# A nanobody against ribosomal protein L18e

The target is 50S ribosomal protein L18e from a Candidatus Bathyarchaeota archaeon: MSRSPELRSRAARKVLLAVEESAKHSRFWKSVEEILSKSRSRRAEVNIGKIARLTKPGDKIVVPGKVLGGGSIKHAVTVAALSFSSTALNKLRAAGCNVMQIDEFAKVEPKGSGVKIIV

The starting binder is this nanobody: QVQLVESGGGVVQTGDSLMLSCTVSGHTLSKINVGWFRQTPRKQREFVAAIRALFGEPIYGNSVKGRFTVSRDNAKNMVYLRMNSLKPEDTAVYFCAVSEVLNVNVYPPEEYDYWGQGTQVTVSS

The two are predicted to dock like this:
Amino acid sequence: MSRSPELRSRAARKVLLAVEESAKHSRFWKSVEEILSKSRSRRAEVNIGKIARLTKPGDKIVVPGKVLGGGSIKHAVTVAALSFSSTALNKLRAAGCNVMQIDEFAKVEPKGSGVKIIV
Amino acid sequence: QVQLVESGGGVVQTGDSLMLSCTVSGHTLSKINVGWFRQTPRKQREFVAAIRALFGEPIYGNSVKGRFTVSRDNAKNMVYLRMNSLKPEDTAVYFCAVSEVLNVNVYPPEEYDYWGQGTQVTVSS
Repeated sequence: MSRSPELRSRAARKVLLAVEESAKHSRFWKSVEEILSKSRSRRAEVNIGKIARLTKPGDKIVVPGKVLGGGSIKHAVTVAALSFSSTALNKLRAAGCNVMQIDEFAKVEPKGSGVKIIV
Repeated sequence: QVQLVESGGGVVQTGDSLMLSCTVSGHTLSKINVGWFRQTPRKQREFVAAIRALFGEPIYGNSVKGRFTVSRDNAKNMVYLRMNSLKPEDTAVYFCAVSEVLNVNVYPPEEYDYWGQGTQVTVSS
């Protein structure tokens, strides 16, 4: 399934609306909201190698941007992001990671307790 | 790769002020948390102060609150610790450290990824 710039924009807007709602009740989600609002033109791009370096098995993280496939990861984490490259998805799933959109993740972790923000 | 160099340590008298600097190379200050820790030979590293990524929110340990100020200059890639009203108990090696996890708990030293070599501060009675 291909993604156009317009489709990515709509996905980002859906995430921003969900994060805005969650931010009313969570300092964590307020931080994510502020990052997303201020980084609209310069979204974070984070390689899986950086995720691997900054996490331990079982960690949960939010990337307020795109996850790219550079590097490798050998342990399972939960990763929520705006988008993932196909290479990143393949590598994350091969390592047993849970991969989701930020709006899906906000439903599962409404307070964001213990969740890391990586940019 | 990230490198940290502390400077500005020295020997001072009780009540004096001193400013420490941490030069950060290999990263952008807005994307990292920078913490200051201190250590005496018989104790574990004690949290002193930190400055958060992005907006630069300062955080202070209880023993230094009101006396120390942390700040940064993003253009120079430098973080400062101004220490006022120094006491003999402030005698220690002071370290700066970096964490790339934006919302990290800044208090535990194990949350930091990169460390400087340290600078000695000695406060005489």

The site spans a helical face of the target (K30 to S39), a second helical patch (K50, R53, L54), and the strand and loop residues that end the chain (V115 to V119). Numbering is sequential along each chain, with no antibody scheme applied. All structures and binding outcomes here are computed, not measured. Each mutant is compared with the template, meaning the best design so far.

## CDR3 and the target's terminal strand

The binder's N103 hydrogen-bonds to the backbone of target V115 and I117 and rests against K116 and I117. Does N103I strengthen, weaken or preserve binding? It is predicted to weaken it greatly, and the mutant has no reliable pose. Isoleucine has no amide, so it probably leaves those backbone groups without a partner.

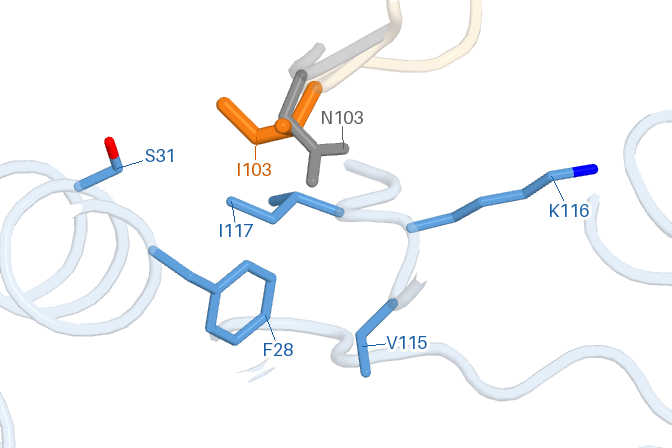
N103I overlaid on the template's pose near target V115, K116 and I117, with the old side chain gray, the new one orange and target residues blue. These views use one predicted model apiece and draw its polar contacts as dashes; only those that persist from model to model count as bonds in the text.

Next door, L102 pairs its backbone with target I117 and leans on I117 and V119. After L102P, does the nanobody bind more or less avidly? Far less avidly, the prediction says, with no dependable placement. Proline lacks a backbone NH and restricts the chain, which likely spoils the pairing.

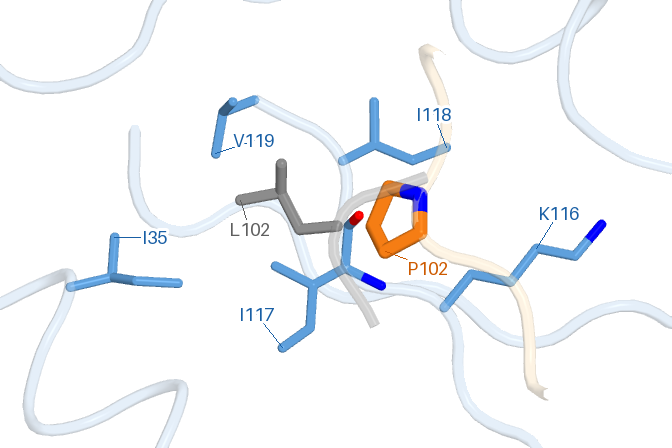
L102P overlaid on the template's pose near target I35, I117 and V119.

The binder's E100 forms salt bridges with target K50 and R53 and touches target L54. Is E100W likely to hurt the interaction? Yes, badly, in the model, which finds no convincing pose. Tryptophan gives up the charge pairing and may be too bulky to offer good packing in return.

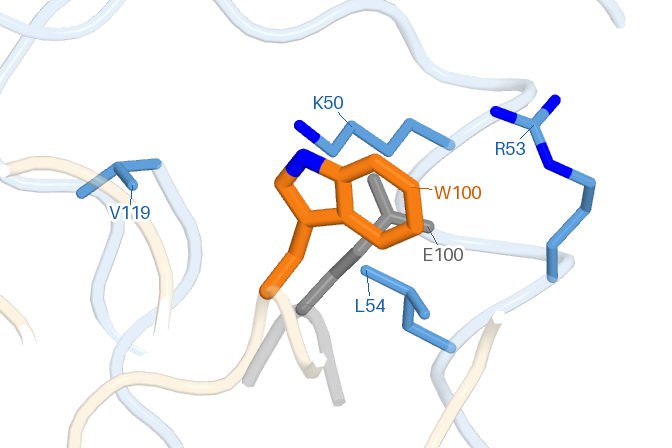
E100W beside target K50, R53, L54 and V119.

V101 sits against target L54 and K116, while L102 lies along I117 and V119. What is the best estimate for V101Y/L102Y? Much weaker binding is predicted, and the pose is uncertain. Two large rings may crowd the strand, though we cannot tell which matters more.

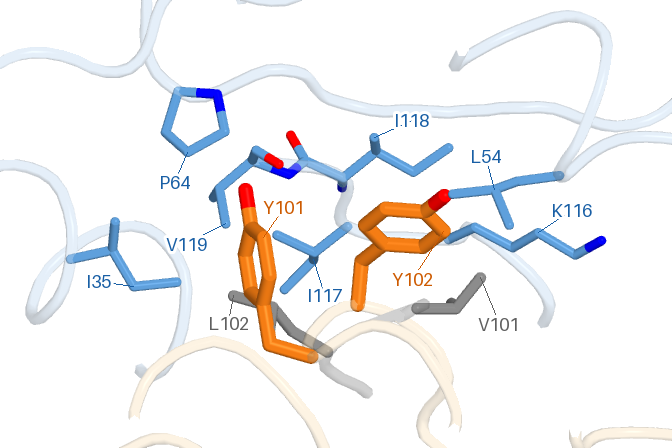
V101Y/L102Y overlaid on the template's pose near target L54, K116, I117 and V119.

E100F/L102V replaces both the glutamate bridging target K50 and R53 and the leucine on I117 and V119. Is binding more or less avid? More avid, by prediction, and this mutant becomes the template. F100 contacts target L54, while V102 keeps the backbone bond and both of leucine's neighbours. The salt bridges thus appear dispensable when a nonpolar fit replaces them, but neither mutation can take the credit alone.

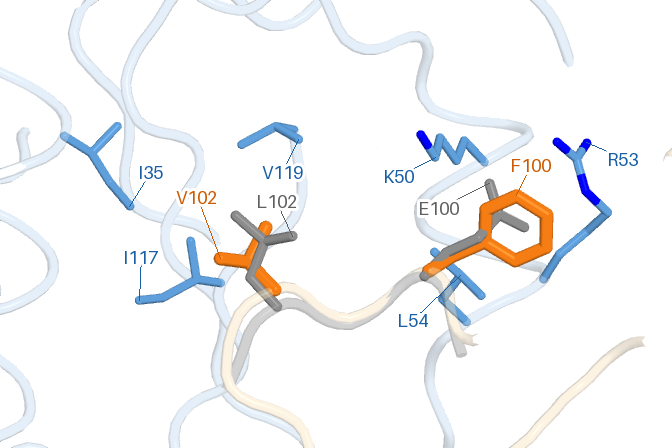
E100F/L102V among target K50, R53, L54, I117 and V119.

## CDR1, CDR2 and the helical face

In CDR1, K31 only grazes target V119. Should K31M harm the interaction? No, it is expected to help, and it joins the template. M31 nestles against target A44 and V119, where an uncharged, flexible chain plausibly fits better than lysine.

The surrounding contacts shift too. Binder H27 reaches target V119, and binder L54 gains target S31 and E34. Binder F55 leaves I35 and K38, and F100 leaves the target's L54.

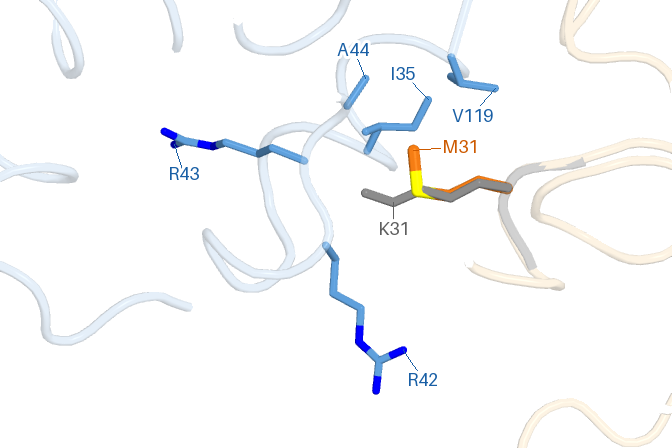
K31M near target R42, A44 and V119, with the earlier binder overlaid on the new pose.

In CDR2, F55 now lies against target E34. Does F55R strengthen, weaken or preserve binding? It roughly preserves it, by this estimate, so the template keeps F55. Arginine forms a salt bridge with E34 but also approaches the positive target K30, and the two effects may cancel.

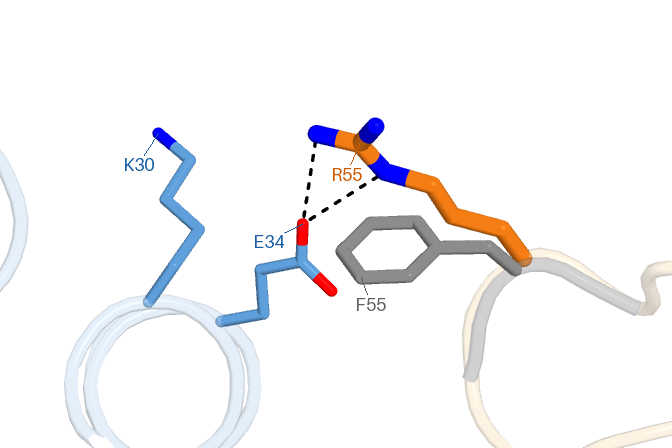
F55R beside target K30 and E34.

The binder's L54 covers target S31, E34 and I35, with F55 alongside on E34. After L54I/F55L, is the target held more or less avidly? Less avidly, in the model, and the pair is dropped. I54 keeps E34 and I35 but loses S31, L55 stays on E34, and F100 regains the target's L54. Thinner coverage of the helix may be the cost, though the two mutations are not separated.

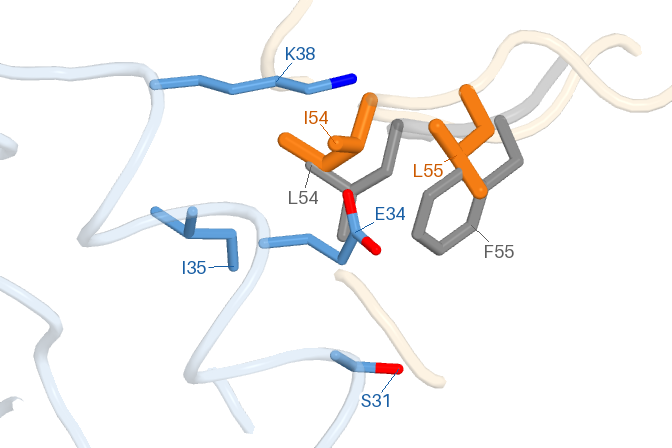
L54I/F55L against target S31, E34, I35 and K38.

## Position 100 and the tip of CDR2

In the template, F100 rests on target K50 and V119 and shares a backbone hydrogen bond with V119. Is F100L likely to hurt? Yes, the predicted loss is large. Leucine retains the backbone bond and the K50 contact but no longer packs against V119. This single mutation suggests that being hydrophobic is not enough: phenylalanine's size and flat shape seem to span both neighbours.

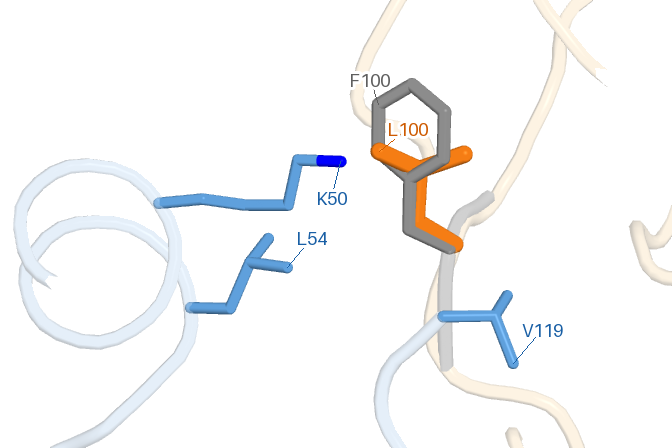
F100L beside target K50, L54 and V119.

F55Y/F100R changes the ring on target E34 and the ring between K50 and V119. Does binding strengthen, weaken or hold? It weakens sharply in the prediction. Y55 adds a hydrogen bond to E34, binder D113 meets target L54, and R100 keeps the backbone bond. However, R100 loses the V119 packing and brings positive charge up to K50, which makes it the likelier cause, although tyrosine is not tested alone.

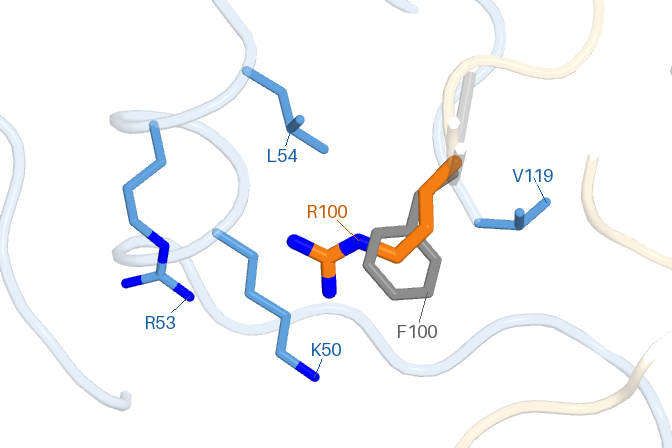
The F100R mutation near target K50, R53, L54 and V119.

Back on the helix, binder L54 touches target S31, E34 and I35, and F55 touches E34. Is L54I/F55I a more or less avid binder? Far less avid, as modelled. I54 holds only I35, and I55 hardly reaches E34. This mutant differs from L54I/F55L only at position 55, so isoleucine seems a poorer fit there than leucine, perhaps because it branches so near the backbone.

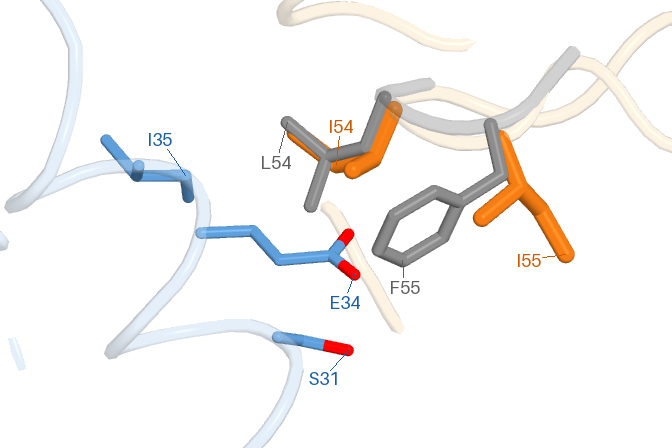
L54I/F55I against target S31, E34 and I35.

## CDR2 and CDR3 across the site

The binder's G56 has no lasting target contact, while its L54 lies across target S31, E34 and I35. Would L54I/G56D damage the interaction? No, the model expects it to help, and this becomes the template. I54 contacts S31 and I35, and D56 forms a salt bridge with target K38. Binder S30 and A53 gain backbone hydrogen bonds to that lysine, and M31 reaches target S39. Holding K38 from several sides is a plausible explanation, but neither mutation is tested alone.

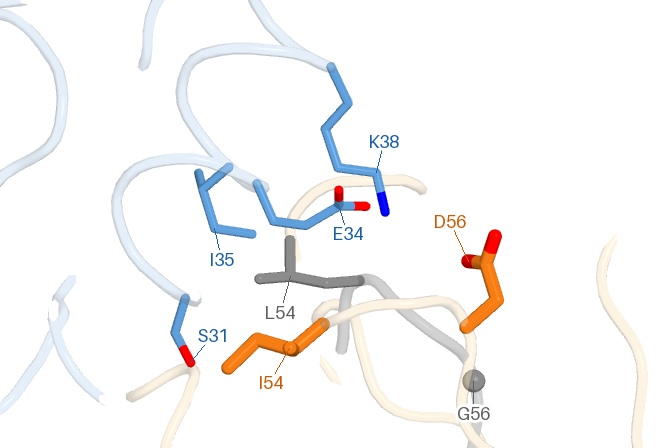
L54I/G56D beside target S31, E34, I35 and K38.

F55 now rests on target K30 and E34, while F100 touches K50 and keeps its backbone bond to V119. Does F55W/F100I strengthen, weaken or preserve binding? It weakens it severely, by this estimate, leaving no trustworthy pose. Losing the ring at 100 would fit the F100L result, but tryptophan may contribute too.

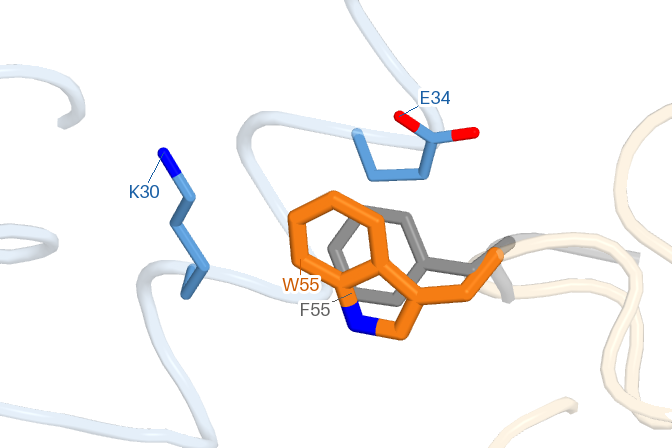
The F55W mutation overlaid on the template's pose near target K30 and E34.

The binder's A53 hydrogen-bonds through its backbone to target K38. After A53S, is binding more or less avid? Much less avid, according to the prediction. S53 has no steady contact with the target. Serine has the same backbone groups, so the contacts do not explain why the bond goes; its hydroxyl may shift the loop.

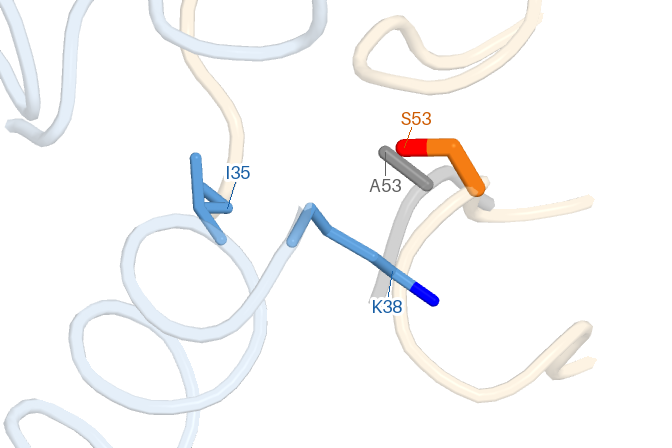
A53S near target I35 and K38.

F100 lies by target K50 and V119, and N103 bonds to the backbone of V115 and I117. Is F100R/N103L likely to hurt? Yes, heavily, in the model, and no credible pose emerges. The mutant puts positive charge beside a basic patch and removes the amide, and either could be responsible.

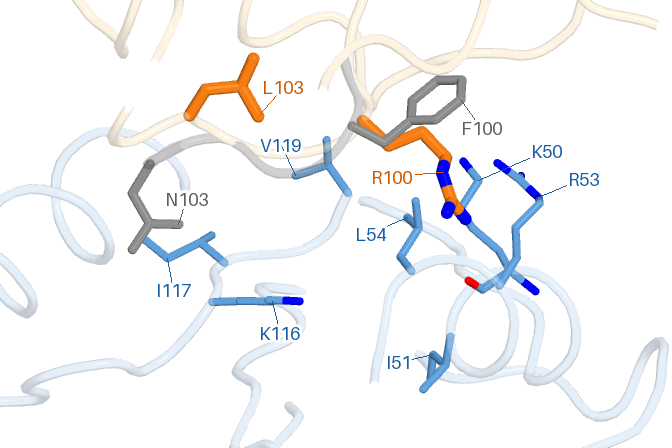
F100R/N103L overlaid on the template's pose near target K50, R53, K116 and I117.

## What the target wants

The best design carries K31M/L54I/G56D/E100F/L102V. It has a confidently modelled interface and is predicted to bind far better than the starting nanobody.

Its sequence is: QVQLVESGGGVVQTGDSLMLSCTVSGHTLSMINVGWFRQTPRKQREFVAAIRAIFDEPIYGNSVKGRFTVSRDNAKNMVYLRMNSLKPEDTAVYFCAVSFVVNVNVYPPEEYDYWGQGTQVTVSS

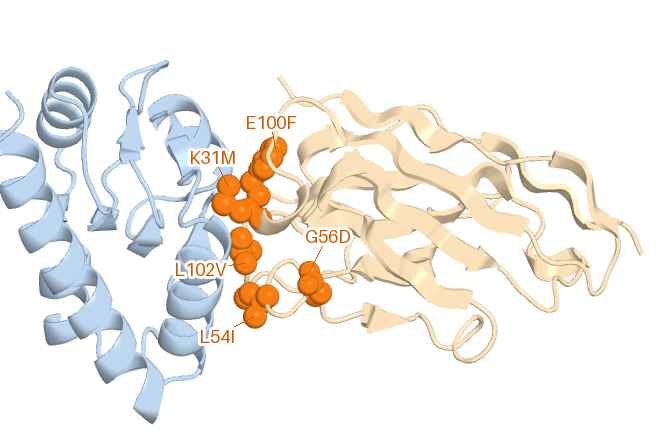
The final complex, with the target pale blue, the binder pale orange and the side chains that differ from the start as orange spheres.

The predictions favor a CDR3 that pairs its backbone with target I117 and V119. That means phenylalanine at binder position 100, compact aliphatic side chains at 101 and 102, and asparagine at 103 to bond with the target's backbone. In CDR1, they favor methionine at 31, against target S39 and A44.

In CDR2, they favor an aliphatic residue at 54 on target I35, with A53 and an acidic residue at 56 engaging K38, even though framework R72 sits near that lysine. Position 55 accepts phenylalanine or arginine beside target K30 and E34.

They argue against proline at 102, paired tyrosines at 101 and 102, aliphatic replacements for N103, serine at 53 and isoleucine at 55. At 100, tryptophan and leucine each fare poorly alone, as do the combinations containing arginine or isoleucine.